# Designing a minibinder against an S9 family peptidase

A methionine on one of the target's strands offers a binder two things: a backbone to pair with and a greasy side chain to cover. The target is an S9 family peptidase from the Terrabacteria group, possibly a single domain of it, and the binder has 78 residues.

Target sequence: MILHVHGGPTGAWSPGGTLDAIALCAAGYRVLMPNIRGSATFGGPWVRGLSASWGKADAEDAMAAVDGLVARGLADPQRLGVMGLSYGGFLTQWLIGVTDRFAAAVAENGVANQASAWANSYFGVHYNRRAGLGDPLSDEGMQALWHSSPLRNASRIHTPLLMLQAEEDRVCPASDNEQLFTALKVLGREVELILYPDEHHEMKSSGRPDRRIDRMERTLAWFDRYLRRGWATRSATSC

Starting binder: VEEVFSITKGNATLYAYRNDKTGNHFFVTVVSDKDGDENMIFLLTLEDSPGLSEEELRELAEEAIEAMLDLAEEFEEN

Computed backbone of the complex, before any changes:
């Protein structure tokens, strides 16, 4: 089962955002799509506004949902994956640094260092102010940014990680994710970084057709490698 | 985590859970495709839900499962 984290703290599921979930389902993966609350696609009284970001409670509720699905035989606790793009890429990299429950992860155009993202993203200053992440020009604010950075937990990451990165991404710069890649390589972790030349933050939806196919093929291959080992042969025993 | 109730509508089953650590209720909606494969799963987190009665939760669950069925149909049409 794959936890698919959507691409923005204020975003809704869009047709471009749902194509990966559809492709994973078509490949035979169960896909859990969390954080559907304040989504603009739902009307009525239970829509309680937009979730700005994952808090501690959101992560606990997502893992509790996984536990419920495991208890129902809908998920194998040894074959859990996690993936996401942009904000979802940040959350993916953060989650594998705070838990060992995932057997594989795929982060696309994510964030690893909140302090460097403040300075190097086109929207870094604006996003930081709006999300209240802390002022990097103060010692207290810099500490807050560091504590929310996946890079801080690099030594705790044991989950195999595929990093997909548009090289010309100005929203989530490649240089930010290269910091996490370097740290994981120094630590001897299972990590790959794929750079797509002449691609931007929108590569998934508006990039070259061959690049949009390649990113999905690499994602499926990564999950097949770590989540499906011996699965086809085990299903033949059908007890 | 503890299941409070479940409901079924069409090709979807919604499970209502309570997270004892957070006190929140959440809905896990499992949608079966035409082949019976249960691969599409939605998690809906309910804000301010510790104060809701089971009757209120069931009313929200009926609306939520309909919304998840509609969303799943949009995915299959693409």
């Amino acid at each position: 089962m794959i936890l698919h984290v959507h691409g923005g703290p204020t975003g809704a599921w869009s047709p471009g955002g749902t194509l990966d979930a559809i492709a994973l389902c078509a490949a035979g993966y169960r896909v859990l799509m969390p954080n559907i609350r304040g989504s603009a696609t739902f009307g009525g009284p239970w829509v309680r506004g937009l979730s700005a970001s994952w808090g501690k409670a959101d992560a606990e509720d997502a893992m509790a949902a996984v536990d419920g699905l495991v208890a129902r035989g809908l998920a194998d606790p040894q074959r859990l994956g996690v993936m996401g793009l942009s904000y979802g890429g940040f959350l993916t990299q953060w989650l594998i640094g705070v838990t060992d429950r995932f057997a594989a992860a795929v982060a696309e155009n994510g964030v690893a260092n909140q302090a460097s993202a403040w300075a190097n993203s086109y929207f870094g200053v604006h996003y930081n102010r709006r999300a209240g992440l802390g002022d990097p020009l103060s010692d207290e604010g810099m500490q807050a940014l560091w504590h929310s950075s996946p890079l801080r937990n690099a030594s705790r990451i044991h989950t195999p990680l595929l990093m997909l990165q548009a090289e010309e991404d100005r929203v989530c710069p490649a240089s930010d994710n290269e910091q996490l890649f370097t740290a994981l390589k120094v630590l001897g972790r299972e990590v790959e970084l794929i750079l797509y030349p002449d691609e931007h933050h929108e590569m998934k939806s508006s990039g070259r057709p061959d690049r949009r196919i390649d990113r999905m093929e690499r994602t499926l291959a990564w999950f097949d490698r770590y989540l499906r080992r011996g699965w086809a042969t085990r299903s033949a025993t059908s007890c | 985590v503890e299941e409070v109730f479940s409901i079924t509508k069409g090709n979807a089953t919604l499970y209502a859970y309570r997270n004892d650590k957070t006190g929140n209720h959440f809905f896990v909606t499992v949608v079966s495709d035409k082949d019976g494969d249960e691969n599409m799963i939605f998690l809906l987190t309910l804000e301010d839900s510790p104060g809701l009665s089971e009757e209120e939760l069931r009313e929200l669950a009926e609306e939520a499962i309909e919304a998840m069925l509609d969303l799943a149909e949009e995915f299959e049409e693409n």

All structures and binding effects here are computed rather than measured, and they could be mistaken. Each trial mutates the parent, meaning the best design so far, and mutations are carried forward only where stated.

## L43V and A64V

Binder L43, on strand 4, pairs its backbone with target M33 and rests against P34, A62 and A65. Binder A64, in the helix, touches target W46. Are L43V and A64V together likely to make the binder stickier?

No, likely far less sticky. No reliable bound arrangement emerges. Valine may be too short at 43 or too bulky at 64, but the two effects cannot be separated.

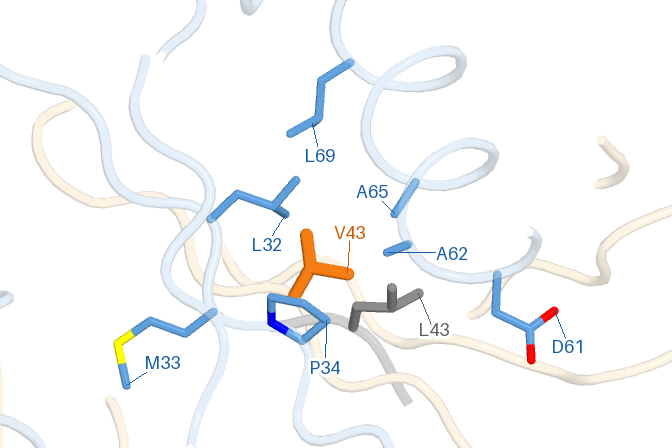
L43V among target residues including M33, P34, A62 and A65, with the old side chain gray, the new one orange and the target's residues blue. Each close-up shows one of several predicted models, with close polar atoms joined by dashes; a bond that most other predictions lack is treated as absent in the text.

## Y15E

Binder Y15, on strand 2, lies against target R72. If Y15E were the only difference from the parent, would binding remain the same?

No, it is predicted to fall sharply. The glutamate finds no lasting contact, the binder shifts, and the losses include the salt bridge from binder E3 to target R72. The ring may support the arginine in a way that an opposite charge alone cannot.

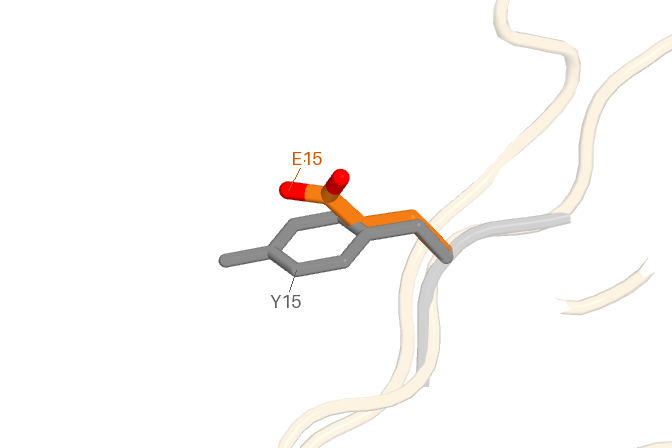
Y15E, with the old binder laid onto the new pose.

## V30L

Binder V30, on strand 3, touches target L74. Is binding preserved in the V30L variant?

No, predicted binding is greatly reduced. Leucine still reaches target L74, but binder E38 no longer does, and binder E47 comes near the like charge of target D58. The larger side chain may disturb a close fit.

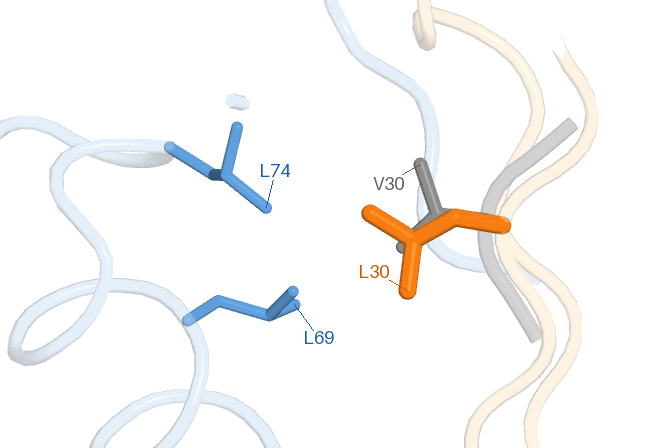
V30L beside target L69 and L74.

## I41A

Binder I41, on strand 4, pairs its backbone with target V31 and M33 and nestles among R30, L32 and L69. Is binding gained or reduced with I41A?

Reduced, the prediction says. Alanine keeps the backbone pairing but packs only against target L32, and binder Y17 loses its hydrogen bond to target R72. Isoleucine's bulk probably fills a greasy space that alanine leaves partly empty.

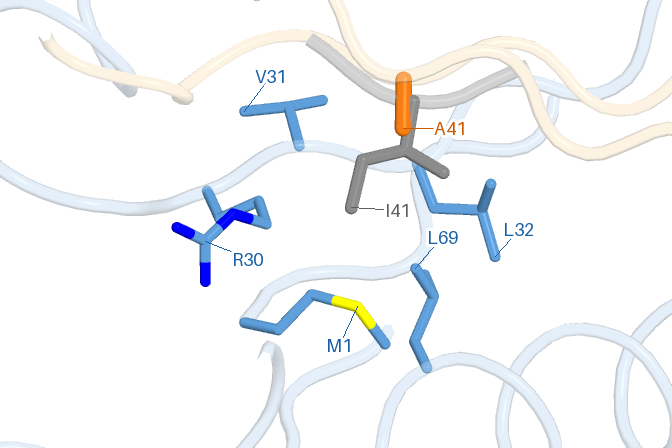
I41A with target R30, V31, L32 and L69.

## L52Y

Binder L52 sits in a loop and makes no consistent contact with the target. Is L52Y likely to make the binder stickier?

Yes, likely stickier, and L52Y joins the parent. The tyrosine only grazes target P45. Aromatic rings often sit well against proline, but so faint a contact does not fully explain the gain.

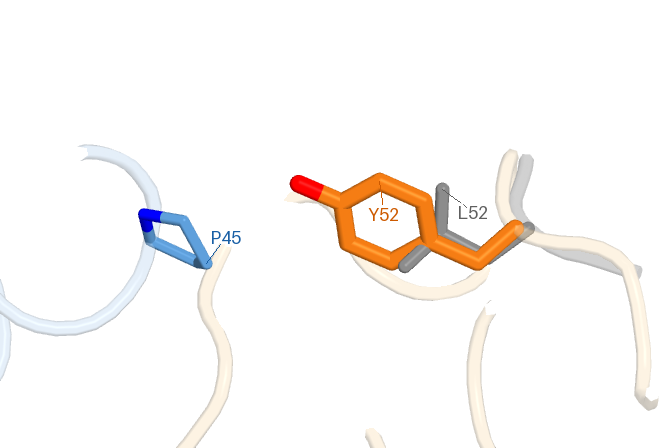
L52Y near target P45.

## E74P

Binder E74, in the helix, has no stable partner on the target. With E74P as the only difference, would binding remain the same?

No, it is expected to drop steeply. Proline has no partner either, and binder F75, I41 and N39 lose contact with target T18, R30 and Y29, respectively. Lacking a backbone NH, proline probably distorts the helix and unsettles the nearby interface.

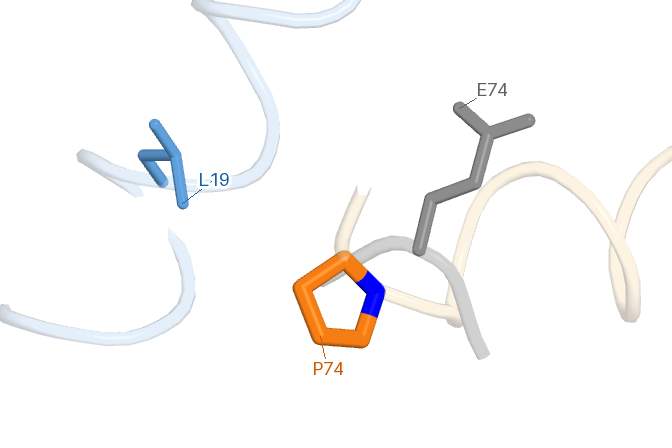
E74P near target L19, with the old binder laid onto the new pose.

## Y15Q

The parent's Y15 still leans on target R72. Is binding preserved in the Y15Q variant?

No, modelled binding is reduced. Glutamine just brushes target R72, and the salt bridge from binder E3 disappears again. Since both a neutral and an acidic replacement lose it, the tyrosine's broad ring may be what holds the arginine in position.

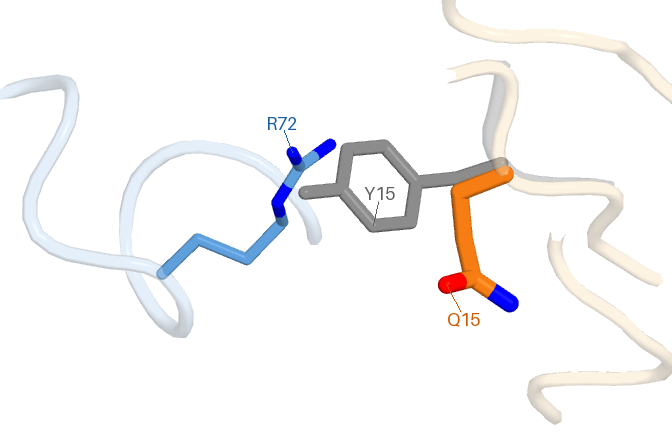
Y15Q beside target R72.

## N39S

Binder N39, in the loop before strand 4, touches target C25, Y29 and R30 and pairs its backbone with V31. Is binding gained or reduced with N39S?

It is predicted to be reduced. Serine retains the backbone pairing and the contact with target C25 but gives up Y29 and R30, probably because it is too short to span them.

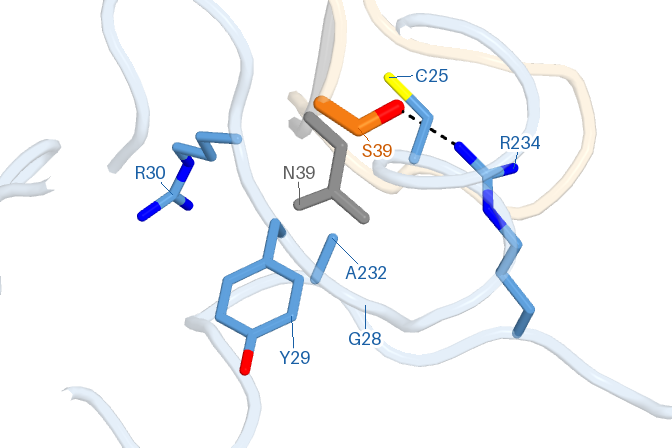
N39S with target C25, G28, Y29 and R30.

## L43R

Binder L43 now pairs its backbone with target M33 and N35, and still sits against P34, A62 and A65. Is L43R likely to make the binder stickier?

No, likely much less sticky. Arginine lies against target L32, A62 and A65, and its backbone pairing moves to I36. A long, charged side chain seems to fit this nonpolar hollow poorly and to pull the strand out of alignment.

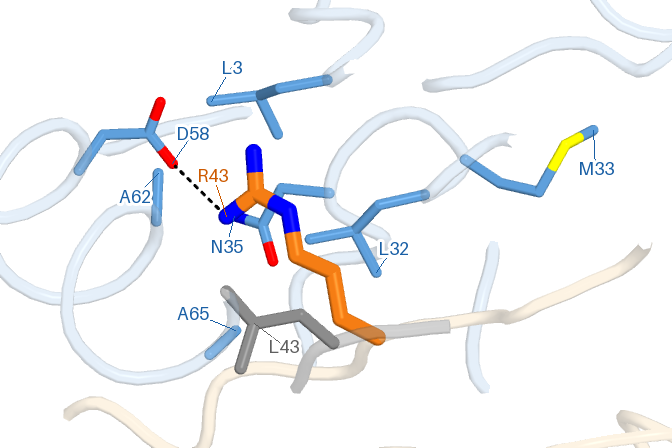
L43R with target L32, M33, N35, D58, A62 and A65.

## L43N

L43N puts a polar side chain of roughly leucine's size into that same spot by target P34, A62 and A65. If nothing else differed, would binding remain the same?

No, a large decrease is predicted, and the binder finds no convincing placement. Similar size is apparently not enough, perhaps because burying an amide among nonpolar groups costs it its hydrogen bonds to water.

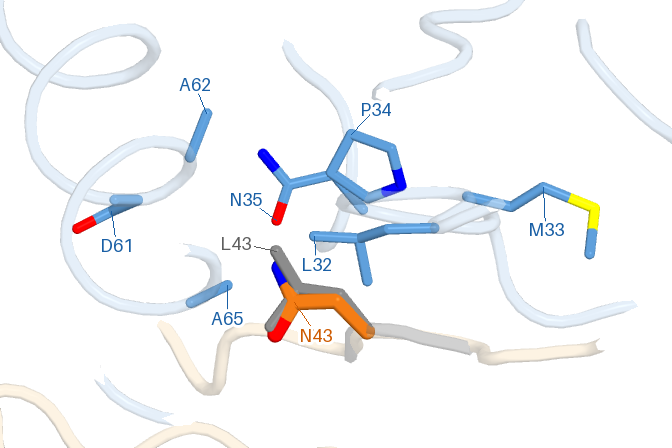
L43N with target M33, P34, N35, A62 and A65.

## N19K and F75I

Binder N19, on strand 2, hydrogen-bonds to target D61 and touches target A64. Binder F75, in the helix, covers target T18, I22 and M33. Is binding preserved with N19K and F75I together?

No, computed binding is far weaker. Lysine forms a salt bridge with target D61, but binder T22 loses its hydrogen bond there, and isoleucine falls short of target M33. Either mutation, or both, could be responsible.

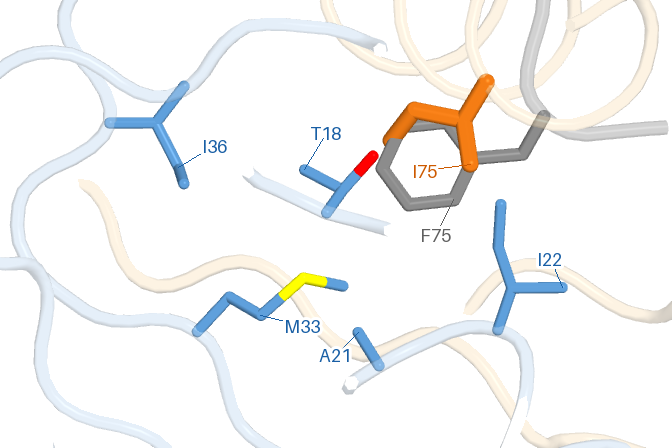
F75I with target T18, I22 and M33.

## V1F and F75Y

Binder V1, at the start of the chain, touches target A64 and D67, while binder F75 still covers target T18, I22 and M33. Is binding gained or reduced with V1F and F75Y?

Greatly reduced, by prediction, with no dependable complex to inspect. A ring at position 1 might crowd the target helix, or a hydroxyl at 75 might be awkward to bury. This trial cannot tell which.

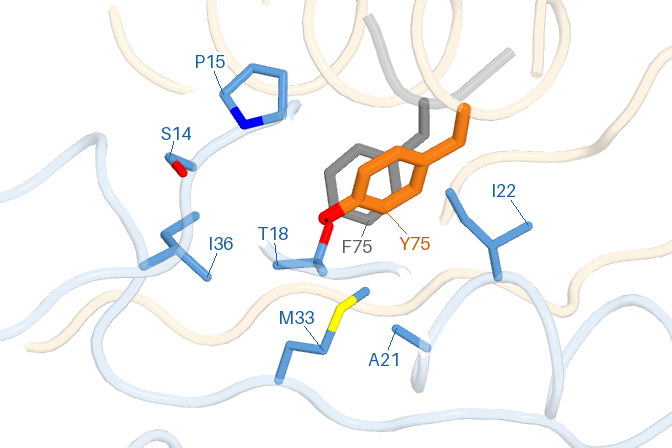
F75Y with target T18, A21, I22 and M33.

## V1P and A67E

Binder V1 rests on target A64 and D67, and binder A67, in the helix, touches target F42. Are V1P and A67E likely to make the binder stickier?

Yes, likely stickier, and both pass into the parent. Proline keeps valine's contacts and adds target G68. Glutamate hydrogen-bonds to the backbone of target G38, while binder M68 lets go of target F42. Snugger packing, the new hydrogen bond or both may account for the gain.

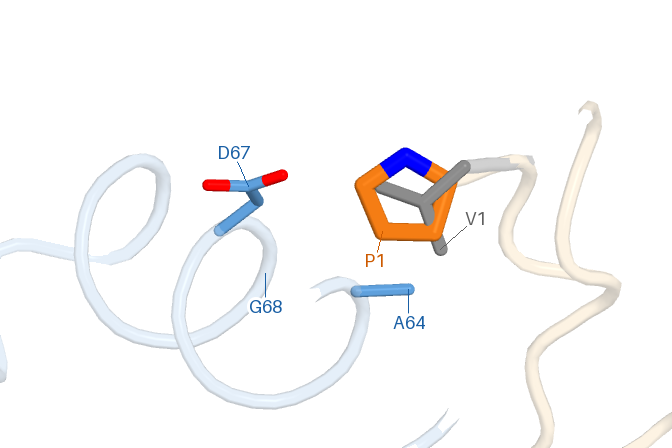
V1P against target A64, D67 and G68.

## F75M

In this parent, binder F75 touches target W13, T18, A21, I22 and M33. If F75M were the only difference, would binding remain the same?

No, it is predicted to increase, so F75M is carried forward. Methionine touches only target W13, I22 and M33. Its flexible, nonpolar chain may settle there more comfortably than a rigid ring, even with fewer neighbours.

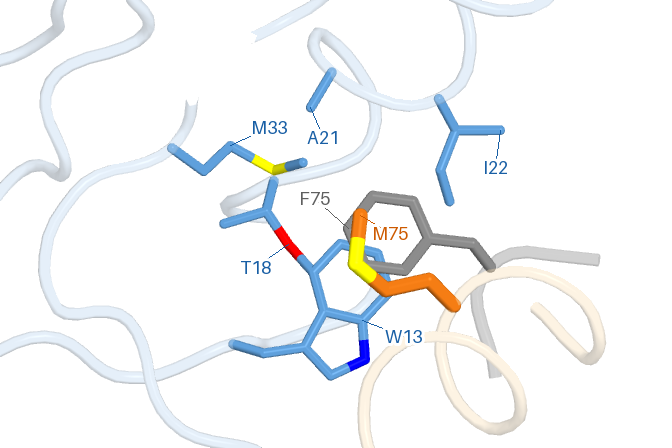
F75M with target W13, T18, A21, I22 and M33.

## L44N

Binder L44, on strand 4, lies against target W46 and L50. Is binding preserved in the L44N variant?

Yes, predicted binding is essentially preserved, though the parent keeps its leucine. Asparagine trades those contacts for a hydrogen bond to the backbone of target R37, and binder L71 loses touch with target W13. The new bond may roughly offset the lost packing.

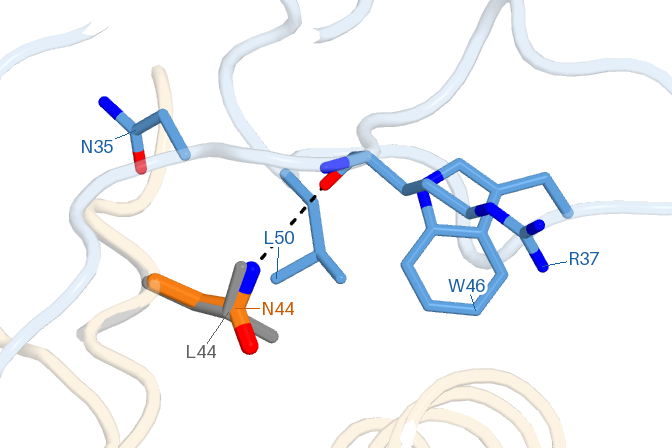
L44N with target N35, R37, W46 and L50.

## N39P

Binder N39 hydrogen-bonds to the backbones of target C25 and V31 and fits against C25, Y29 and R30. Is binding gained or reduced with N39P?

It is expected to be sharply reduced. Proline makes only a backbone hydrogen bond to target R30, and the binder shifts, with its Y17, V28 and V30 leaving target G68, L69 and L74. Proline's constrained backbone and missing NH probably spoil the approach to the strand pairing.

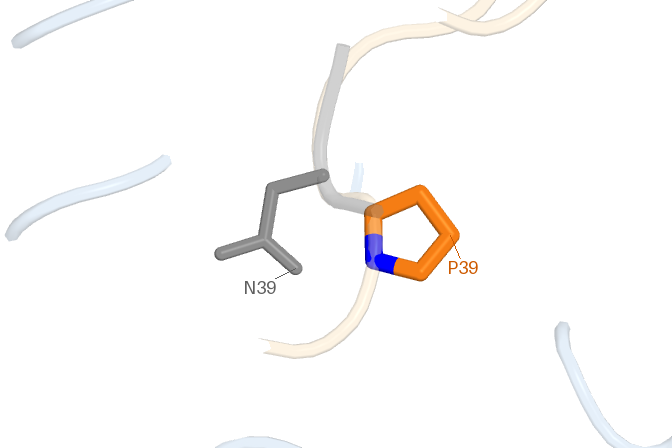
N39P, with the old binder laid onto the new pose.

## D37Y

Binder D37, in the same loop, has no persistent contact with the target. Is D37Y likely to make the binder stickier?

No, likely far less sticky. Tyrosine merely skims target T10 and R37, the binder moves, and its N39 loses contact with target Y29 and R30. The aspartate may help shape the loop that positions N39.

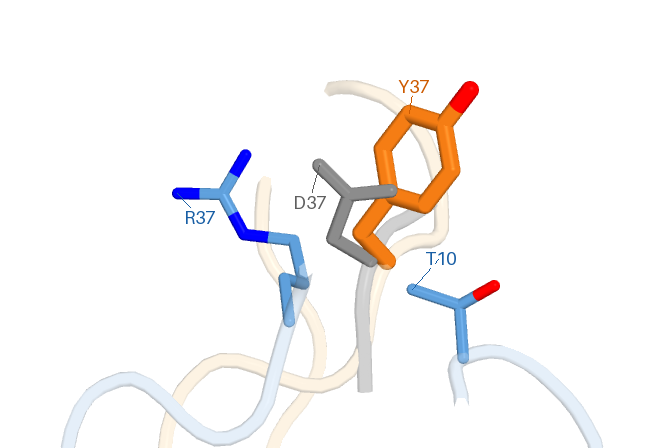
D37Y near target T10 and R37.

## The resulting design

The best design carries V1P, L52Y, A67E and F75M. It is predicted to bind far better than the starting binder, with a confidently modelled interface.

Final binder: PEEVFSITKGNATLYAYRNDKTGNHFFVTVVSDKDGDENMIFLLTLEDSPGYSEEELRELAEEAIEEMLDLAEEMEEN

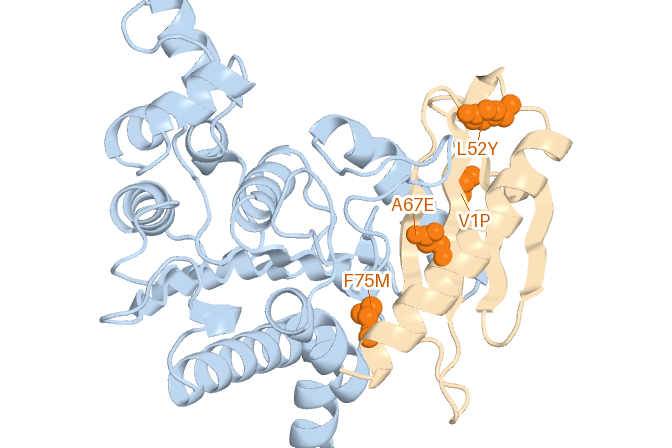
The final complex, with the target pale blue, the binder pale orange and the side chains that differ from the start as orange spheres.

## What this target wants from a binder

The predictions favor a binder whose backbone pairs with target V31, M33 and N35, backed by well-fitted side chains. On the binder, that means asparagine at 39, a bulky nonpolar isoleucine at 41 and leucine at 43. Position 44 is more forgiving and accepts either leucine or asparagine.

Around this core, they favor binder Y15 and E3 together at target R72, a compact valine at binder position 30 against target L74, and methionine at binder position 75 against target W13, I22 and M33. Binder Y52 helps for unclear reasons, and binder P1 and E67 are supported only as a pair.

They disfavor polar or charged side chains at binder position 43, smaller ones at 39 or 41, leucine at 30 and loss of the ring at 15. Proline at 39 or 74 and tyrosine at 37 are also best avoided, probably because they disturb the loop and helix that hold other contacts in place.